The target is a Roadblock/LC7 family protein from Desulfuromonadales.

Target sequence: MSLKGTLTEIVENVAGGRAVVIMASDGIPIDQVVVDEGSFDLQLLSVEYATLLGDIRRAVELLKVGEMEEVSTTSGDMCVVLRVLSQELFVILVMDRDASLGKGRYLLRLKSYELARMLL

Starting nanobody, numbered sequentially along the chain: QVQLVETGGGLVQAGGSLRLSCVASGGLSSFDLAGWFRQAPGKERDFVAGILINIRITYYQDSVKGRFTISRDNAKNTVYLQMNSLKPEDTAVYYCKAVSYRSSSGSRRSEVWGRGTLVTVSS

In silico complex, binder last:
Amino acid sequence: MSLKGTLTEIVENVAGGRAVVIMASDGIPIDQVVVDEGSFDLQLLSVEYATLLGDIRRAVELLKVGEMEEVSTTSGDMCVVLRVLSQELFVILVMDRDASLGKGRYLLRLKSYELARMLL
Amino acid sequence: QVQLVETGGGLVQAGGSLRLSCVASGGLSSFDLAGWFRQAPGKERDFVAGILINIRITYYQDSVKGRFTISRDNAKNTVYLQMNSLKPEDTAVYYCKAVSYRSSSGSRRSEVWGRGTLVTVSS
Repeated sequence: MSLKGTLTEIVENVAGGRAVVIMASDGIPIDQVVVDEGSFDLQLLSVEYATLLGDIRRAVELLKVGEMEEVSTTSGDMCVVLRVLSQELFVILVMDRDASLGKGRYLLRLKSYELARMLL
Repeated sequence: QVQLVETGGGLVQAGGSLRLSCVASGGLSSFDLAGWFRQAPGKERDFVAGILINIRITYYQDSVKGRFTISRDNAKNTVYLQMNSLKPEDTAVYYCKAVSYRSSSGSRRSEVWGRGTLVTVSS
């Protein structure tokens, strides 16, 4: 299974999946799959979330409660789930507002092993 | 600059155990992933086991699951492969690999390989 193949499985196995991205901490994608092209600015989302995650990671570190593992945001049009793979690597799943957040979180966790294998 | 050096290979009888070590001279914590690959005579280099260094998630090729364990010690800059219940088909040169996605020289991804250590399992 290729990296893009695994990403495709993630985004296609949640109803309302729009995109999935593996990116580094600077917001530049390593690979991505987009299902609903043109419905939002994925490049802008990636860059802005990379900045936000740096701030959240710093806050979690200051609290001394372990490492940041997962962040999700829900807005009027969109649900976003991000899972940490390493200090530099993140996977982001973008879904419709009415998609199952729980299923999205589960799929990212389940597929983390396959993603790690492909990144090595 | 950064080098990976494998040790612990050798000759062992089937059913035996070996522990491979891979020392990262430039430090292990600068990498995101590490793993072991092996190459049997006449075959391509094949994945054996991997680890996400900072969050300690491990993963294995199906044929070694339950018999091999990958681990790491950041203080010693070392990745280990504990190999139990060895079989003649495990005979190969074992290579350590480490990967970083930290942009330090303009490259998004960098990888480093060790020179390998030979494991021979006799029947």

All structures and binding outcomes described here are computed rather than measured.

The first variant modeled is Gly50Trp + Tyr101Phe, and it appears to impair binding severely. In the template, initially the starting nanobody, CDR3 residue Tyr101 packs against target Ile30, Leu89 and Leu119 and hydrogen-bonds to the Leu119 backbone. Gly50 in CDR2 only grazes target Leu120. The variant has no reliable pose, so crowding by tryptophan and loss of the tyrosine hydroxyl are both possible causes.

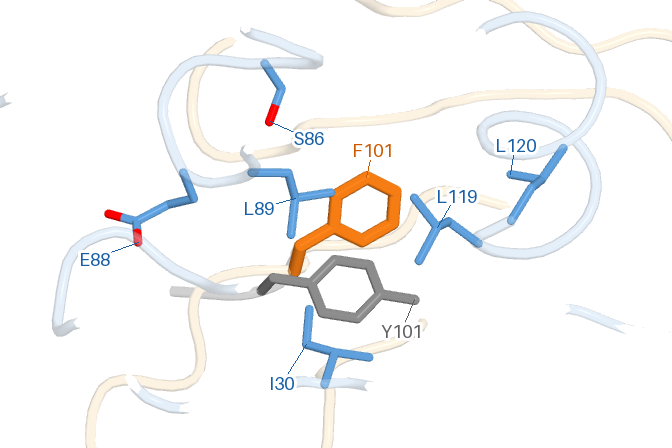
Tyr101Phe, overlaid on the template pose, near target Ile30, Leu89, Leu119 and Leu120, with the old side chain gray, the new one orange and target residues blue. In every panel, a dashed line is a polar contact in that particular model; the text follows the consensus of the predictions, so the two can differ.

Carrying Tyr59Lys + Tyr101Leu, the binder is predicted to bind far worse than the template. Tyr59 in CDR2 lies against Ala116, Arg117 and Leu120 at the target's C-terminal end and hydrogen-bonds to the Ala116 backbone. No dependable pose emerges. Both aromatic rings are gone, and lysine may also be repelled by target Arg117.

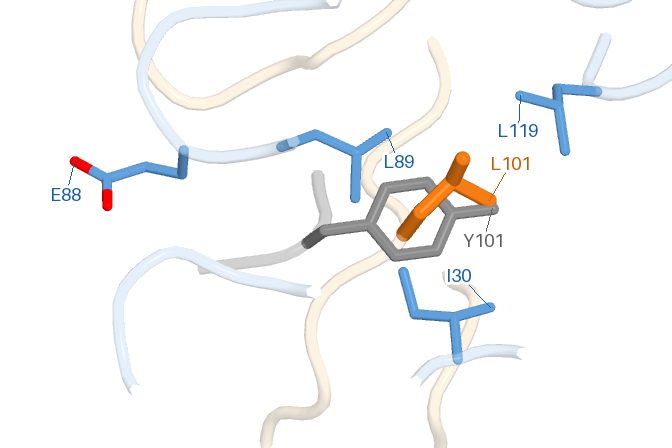
Tyr101Leu with target Ile30, Glu88, Leu89 and Leu119.

Relative to the template, Tyr59Met + Tyr101Trp makes a poorer predicted binder. Trp101 preserves the tyrosine's packing and hydrogen bond. Met59 touches target Tyr113, Ala116 and Arg117 but gives up Leu120 and the bond to Ala116. That loss may explain the decline, which a new hydrogen bond from binder Arg108 to the target Pro29 backbone does not offset.

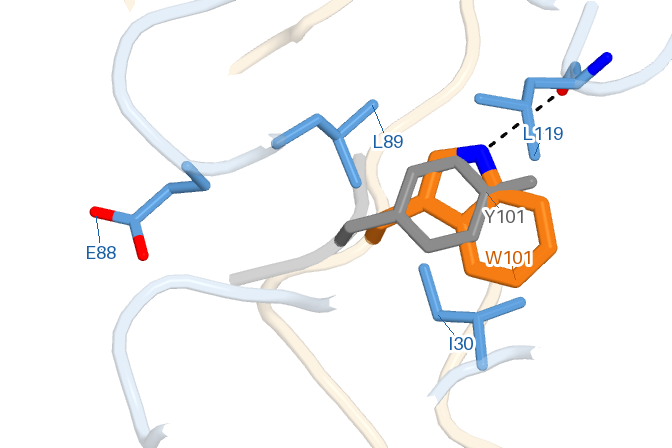
Tyr101Trp with target Ile30, Glu88, Leu89 and Leu119.

Following Asp32Glu + Ile55Phe, the computed complex is about equally stable. In CDR1, Glu32 loses the aspartate's hydrogen bond to target Ser86 and brings its negative charge close to target Glu88. In CDR2, Phe55 extends the isoleucine's contact with target Leu85 to Glu67, Val84 and Ser86. The two effects may cancel, and the template is retained.

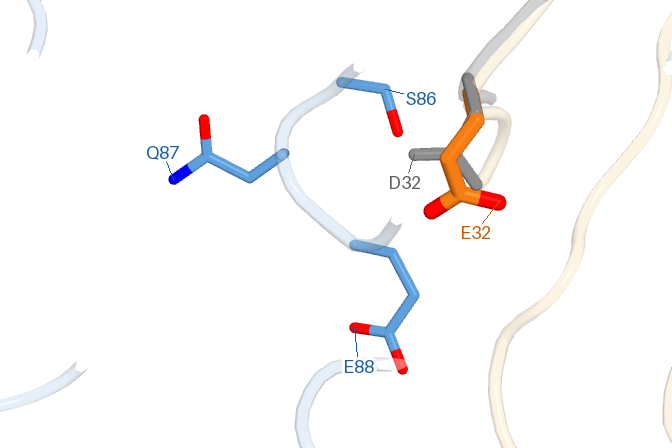
Asp32Glu with target Ser86, Gln87 and Glu88.

Asp32Tyr + Tyr101Arg is predicted to be strongly affinity-reducing. The variant cannot be placed on the target with confidence. It replaces the small hydrogen-bonding partner of target Ser86 with a bulky ring and introduces a charge where Tyr101 meets hydrophobic side chains. Either could be disruptive.

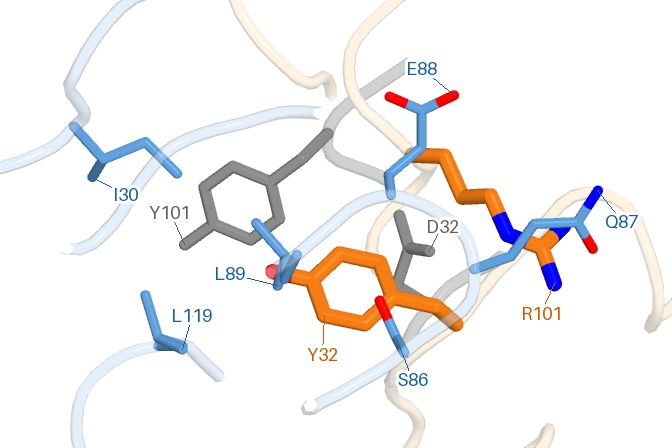
Asp32Tyr + Tyr101Arg, overlaid on the template pose, near target Ile30, Ser86, Glu88, Leu89 and Leu119.

When Ala34Met + Ile55Gly is modeled, it appears to enhance binding. Met34 in CDR1, like the alanine, only brushes target Leu120, and Gly55 gives up the packing on target Leu85. The gains lie nearby: binder Asn54 hydrogen-bonds to the Leu85 backbone, and binder Arg56 forms a salt bridge with target Glu69. Glycine may let CDR2 settle differently, although its effect is not isolated. This variant becomes the template.

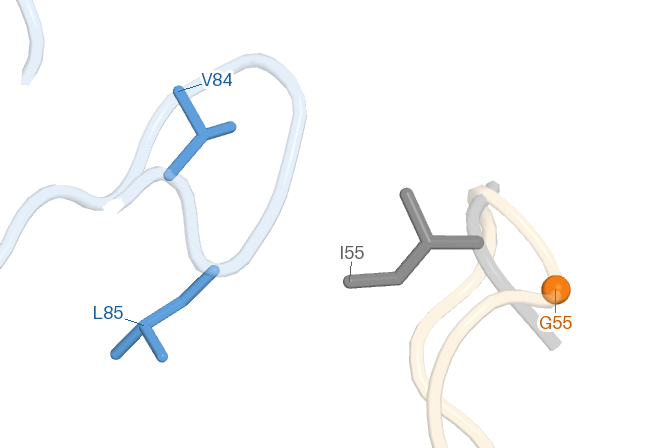
Ile55Gly with target Val84 and Leu85.

With Leu33Met + Asn54Gly, the binder is expected to bind better than the template. Met33 in CDR1 keeps the leucine's contacts with target Leu119 and Leu120 but not Ala116. Gly54 loses the hydrogen bond to target Leu85 and only skims Glu67. Binder Arg108 gains packing on target Ile30, but other contacts disappear, so the contacts do not readily explain the improvement. Both changes are carried forward.

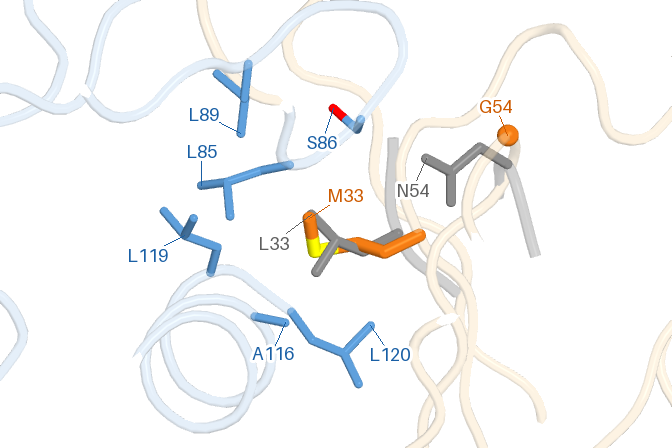
Leu33Met + Asn54Gly with target Leu85, Ser86, Ala116, Leu119 and Leu120.

Compared with the template, Gly54His + Tyr59Phe + Arg108Asp gives a much poorer predicted binder. His54 reaches target Gln87, while Phe59 keeps the tyrosine's packing without its hydrogen bond. In CDR3, Asp108 loses the arginine's salt bridge to target Asp26 and its packing on Ile28 and Ile30. Reversing the charge opposite an acidic residue is plausibly costly, as is removing the hydroxyl at position 59.

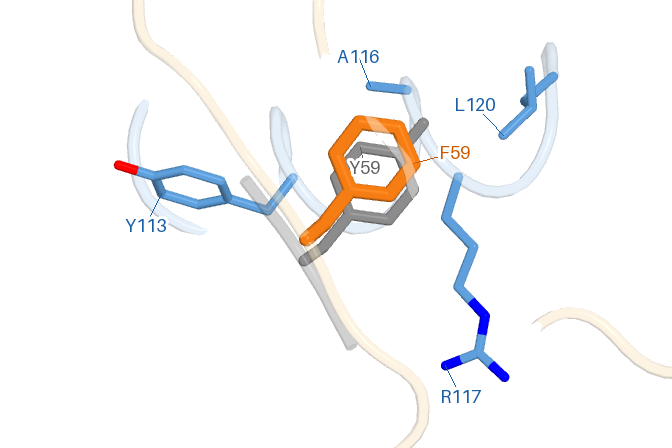
Tyr59Phe with target Tyr113, Ala116, Arg117 and Leu120.

After Ile53Met + Tyr101Asn, the modeled complex is far less stable. Ile53 in CDR2 has only marginal contact with target Ser86 and Gln87, and methionine has no consistent contact. Asn101 retains target Leu89 but loses Ile30 and Leu119, including the backbone hydrogen bond. A short polar side chain seems unable to cover this hydrophobic patch.

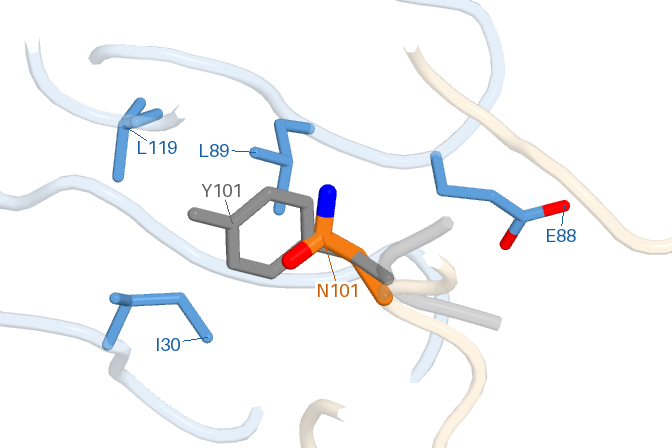
Tyr101Asn with target Ile30, Glu88, Leu89 and Leu119.

The predicted effect of Lys97Trp + Arg109Lys is a large reduction in affinity. In the template, both CDR3 residues hydrogen-bond to the backbone of Leu120, the last residue of the target sequence. Trp97 makes no stable contact, and Lys109 only packs on Leu120. The pose shifts, and binder Phe37 and Met33 lose Leu120 and Leu119, respectively. These polar contacts probably help hold the end of the target chain in place.

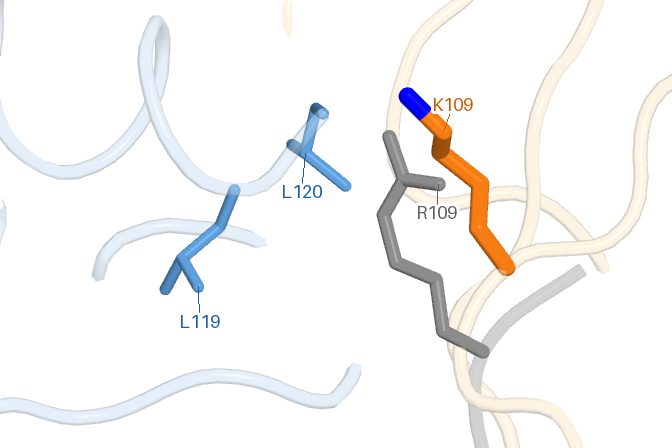
Arg109Lys with target Leu119 and Leu120.

Modeling Met33Tyr + Leu52Asn + Tyr101Asp suggests severely impaired binding. No reliable pose is obtained. In the template, Met33 and Tyr101 both meet target Leu119, while Leu52 in CDR2 rests on target Leu85 and Ala116. Each change adds polarity against nonpolar surface, but their contributions cannot be separated.

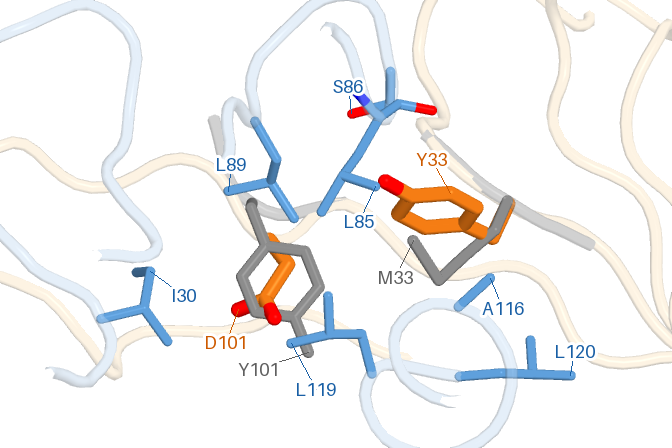
Met33Tyr + Tyr101Asp, overlaid on the template pose, near target Ile30, Leu89, Leu119 and Leu120.

Carrying Asp32Asn + Gly35Gln + Arg56Ile, the binder is predicted to bind much worse than the template. Asp32 hydrogen-bonds to target Ser86 and the Glu88 backbone, whereas Gly35 in CDR1 and Arg56 in CDR2 lie only loosely against target Leu120 and Glu69, respectively. The variant's placement is uncertain. Neutralizing Asp32 may weaken its bonds, and there may be no room for glutamine at position 35.

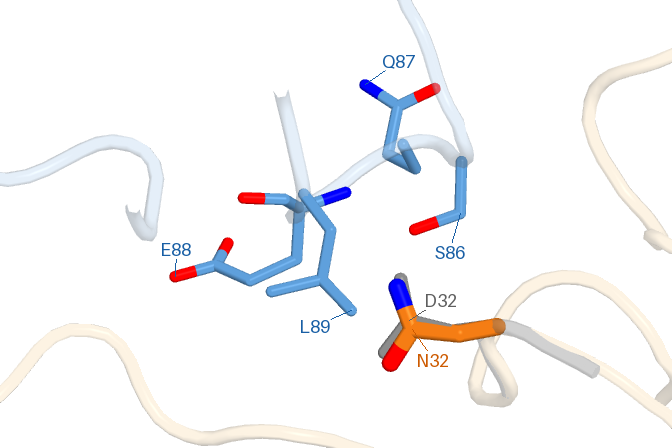
Asp32Asn, overlaid on the template pose, near target Ser86, Gln87, Glu88 and Leu89.

Relative to the template, Gly35Arg + Lys97Tyr + Arg102Tyr makes a far weaker predicted binder. The nanobody adopts a different pose, in which Arg35 forms a salt bridge with target Asp26 and touches Ile28. Neither new tyrosine holds a contact, so Lys97's grip on target Leu120 and the packing of CDR3 residue Arg102 on target Glu88 are lost. The new salt bridge apparently cannot make up for the original arrangement.

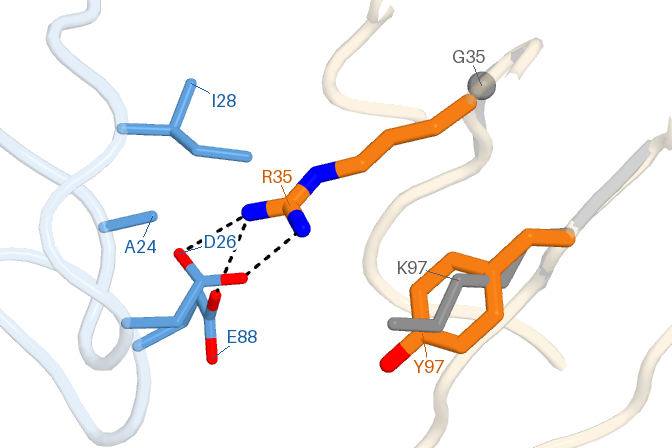
Gly35Arg + Lys97Tyr, with the template overlaid on the new pose, near target Ala24, Asp26, Ile28 and Glu88.

Following Tyr59Gly + Tyr101His, the computed complex is much less stable. Gly59 merely grazes target Tyr113, losing the tyrosine's packing and hydrogen bond. His101 still touches target Leu89 and Leu119 but neither reaches Ile30 nor bonds to the Leu119 backbone. The smaller ring appears to be only a partial substitute.

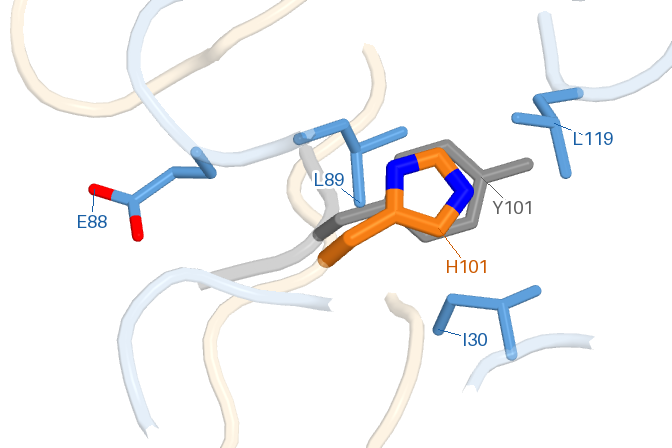
Tyr101His with target Ile30, Glu88, Leu89 and Leu119.

Tyr59Glu + Arg108Tyr is predicted to reduce affinity sharply. Glu59 packs on target Tyr113 and Arg117 but loses Ala116 and Leu120, and it forms no salt bridge despite the neighboring arginine. Tyr108 has no lasting contact. As with Arg108Asp, the salt bridge to target Asp26 disappears, again alongside a change at position 59.

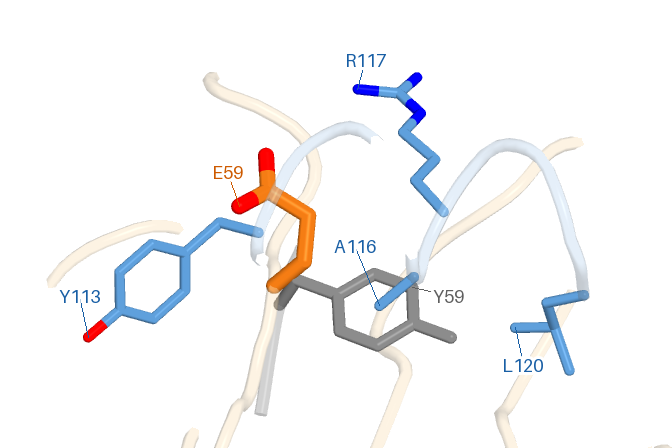
Tyr59Glu with target Tyr113, Ala116, Arg117 and Leu120.

When Gly35Leu + Thr58Ser is modeled, it appears to impair binding greatly. No trustworthy pose results, although Gly35 and CDR2 residue Thr58 are barely in contact with target Leu120 and Tyr113, respectively. Because the serine change is conservative, and variants with glutamine or arginine at position 35 also fare badly, crowding there is the likelier explanation.

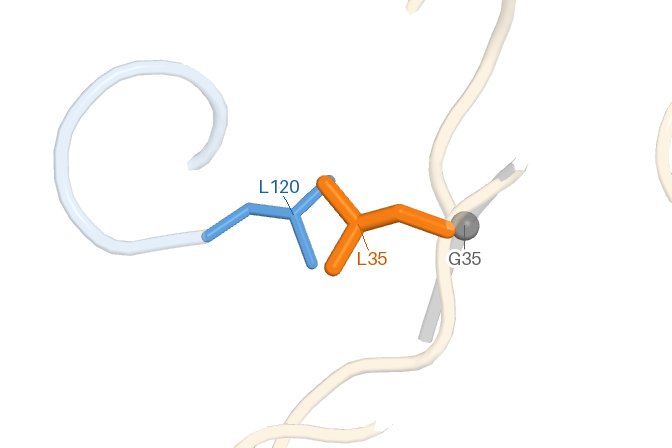
Gly35Leu, overlaid on the template pose, near target Leu120.

With Ile57Phe + Tyr101Arg, the binder is expected to bind far worse than the template. Ile57 in CDR2 rests on Ser112 and Tyr113 of a target helix. As with the earlier Tyr101Arg variant, the pose is unresolved. This points to a mismatch between arginine and the hydrophobic patch, though phenylalanine may contribute.

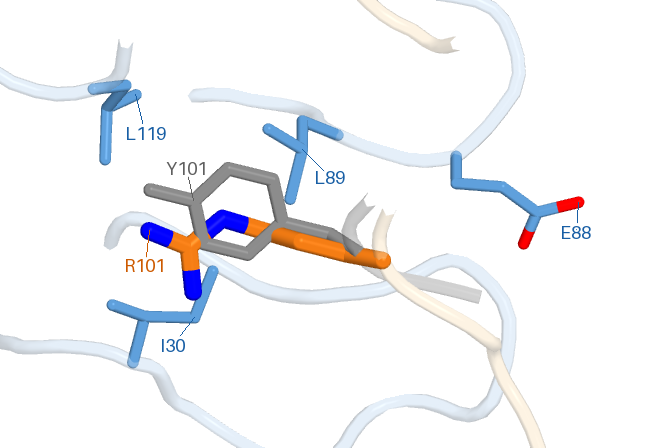
Tyr101Arg with target Ile30, Glu88, Leu89 and Leu119.

Compared with the template, Leu52Gly + Gly55Ile + Arg109Lys gives a much better predicted binder. Gly52 gives up target Leu85 and Ala116, while the restored Ile55 packs on target Glu67, Ser86 and Gln87. Lys109 hydrogen-bonds to the target backbone at Leu119 instead of Leu120. Binder Ile57 moves from the target helix to Leu85, Tyr59 bonds to the Leu85 backbone, and the Arg56 backbone bonds to target Glu67. Removing the leucine may let CDR2 fit more closely against these target loops, but no change is tested alone. All three are kept.

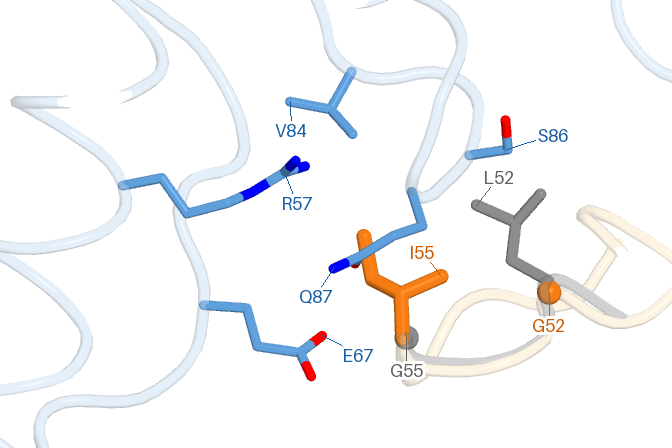
Gly55Ile + Leu52Gly, with the template overlaid on the new pose, near target Glu67, Val84, Ser86 and Gln87.

This variant is the best overall, with a confidently modeled interface and far better predicted binding than the starting nanobody. It differs from the start by Leu33Met + Ala34Met + Leu52Gly + Asn54Gly + Arg109Lys.

Final sequence: QVQLVETGGGLVQAGGSLRLSCVASGGLSSFDMMGWFRQAPGKERDFVAGIGIGIRITYYQDSVKGRFTISRDNAKNTVYLQMNSLKPEDTAVYYCKAVSYRSSSGSRKSEVWGRGTLVTVSS

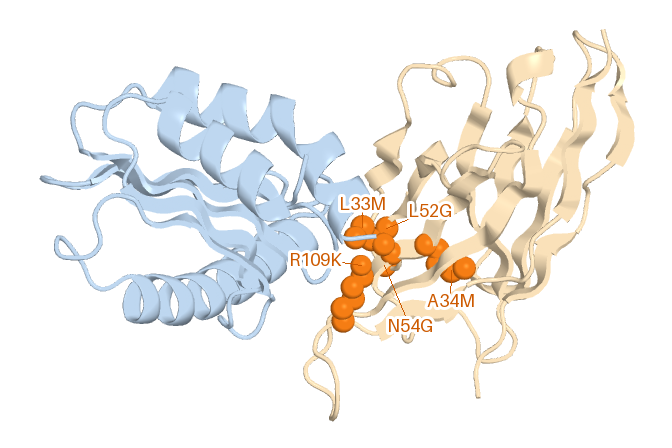
The final complex, with the target pale blue, the binder pale orange and side chains that differ from the start as orange spheres.

The predictions favor a binder that surrounds target Leu119 and Leu120 with hydrophobic side chains, here Met33, Val99 and framework Phe37 and Phe47, while Lys97 and Lys109 donate hydrogen bonds to the target backbone. They favor tyrosine at binder position 101, covering target Ile30, Leu89 and Leu119, and at position 59, combining packing with a backbone hydrogen bond. Binder Asp32 suits target Ser86, and Arg108 complements the acidic Asp26 and Glu88. In CDR2, the preferred combination has glycines at 52 and 54, with isoleucines at 55 and 57 against the target's Leu85 to Gln87 loop.

The changes to avoid, inferred from variants that always combine several, are larger residues at binder position 35, aromatics at 97, loss of the positive charge at 108 and replacement of Tyr59 or Tyr101, particularly by small or charged side chains.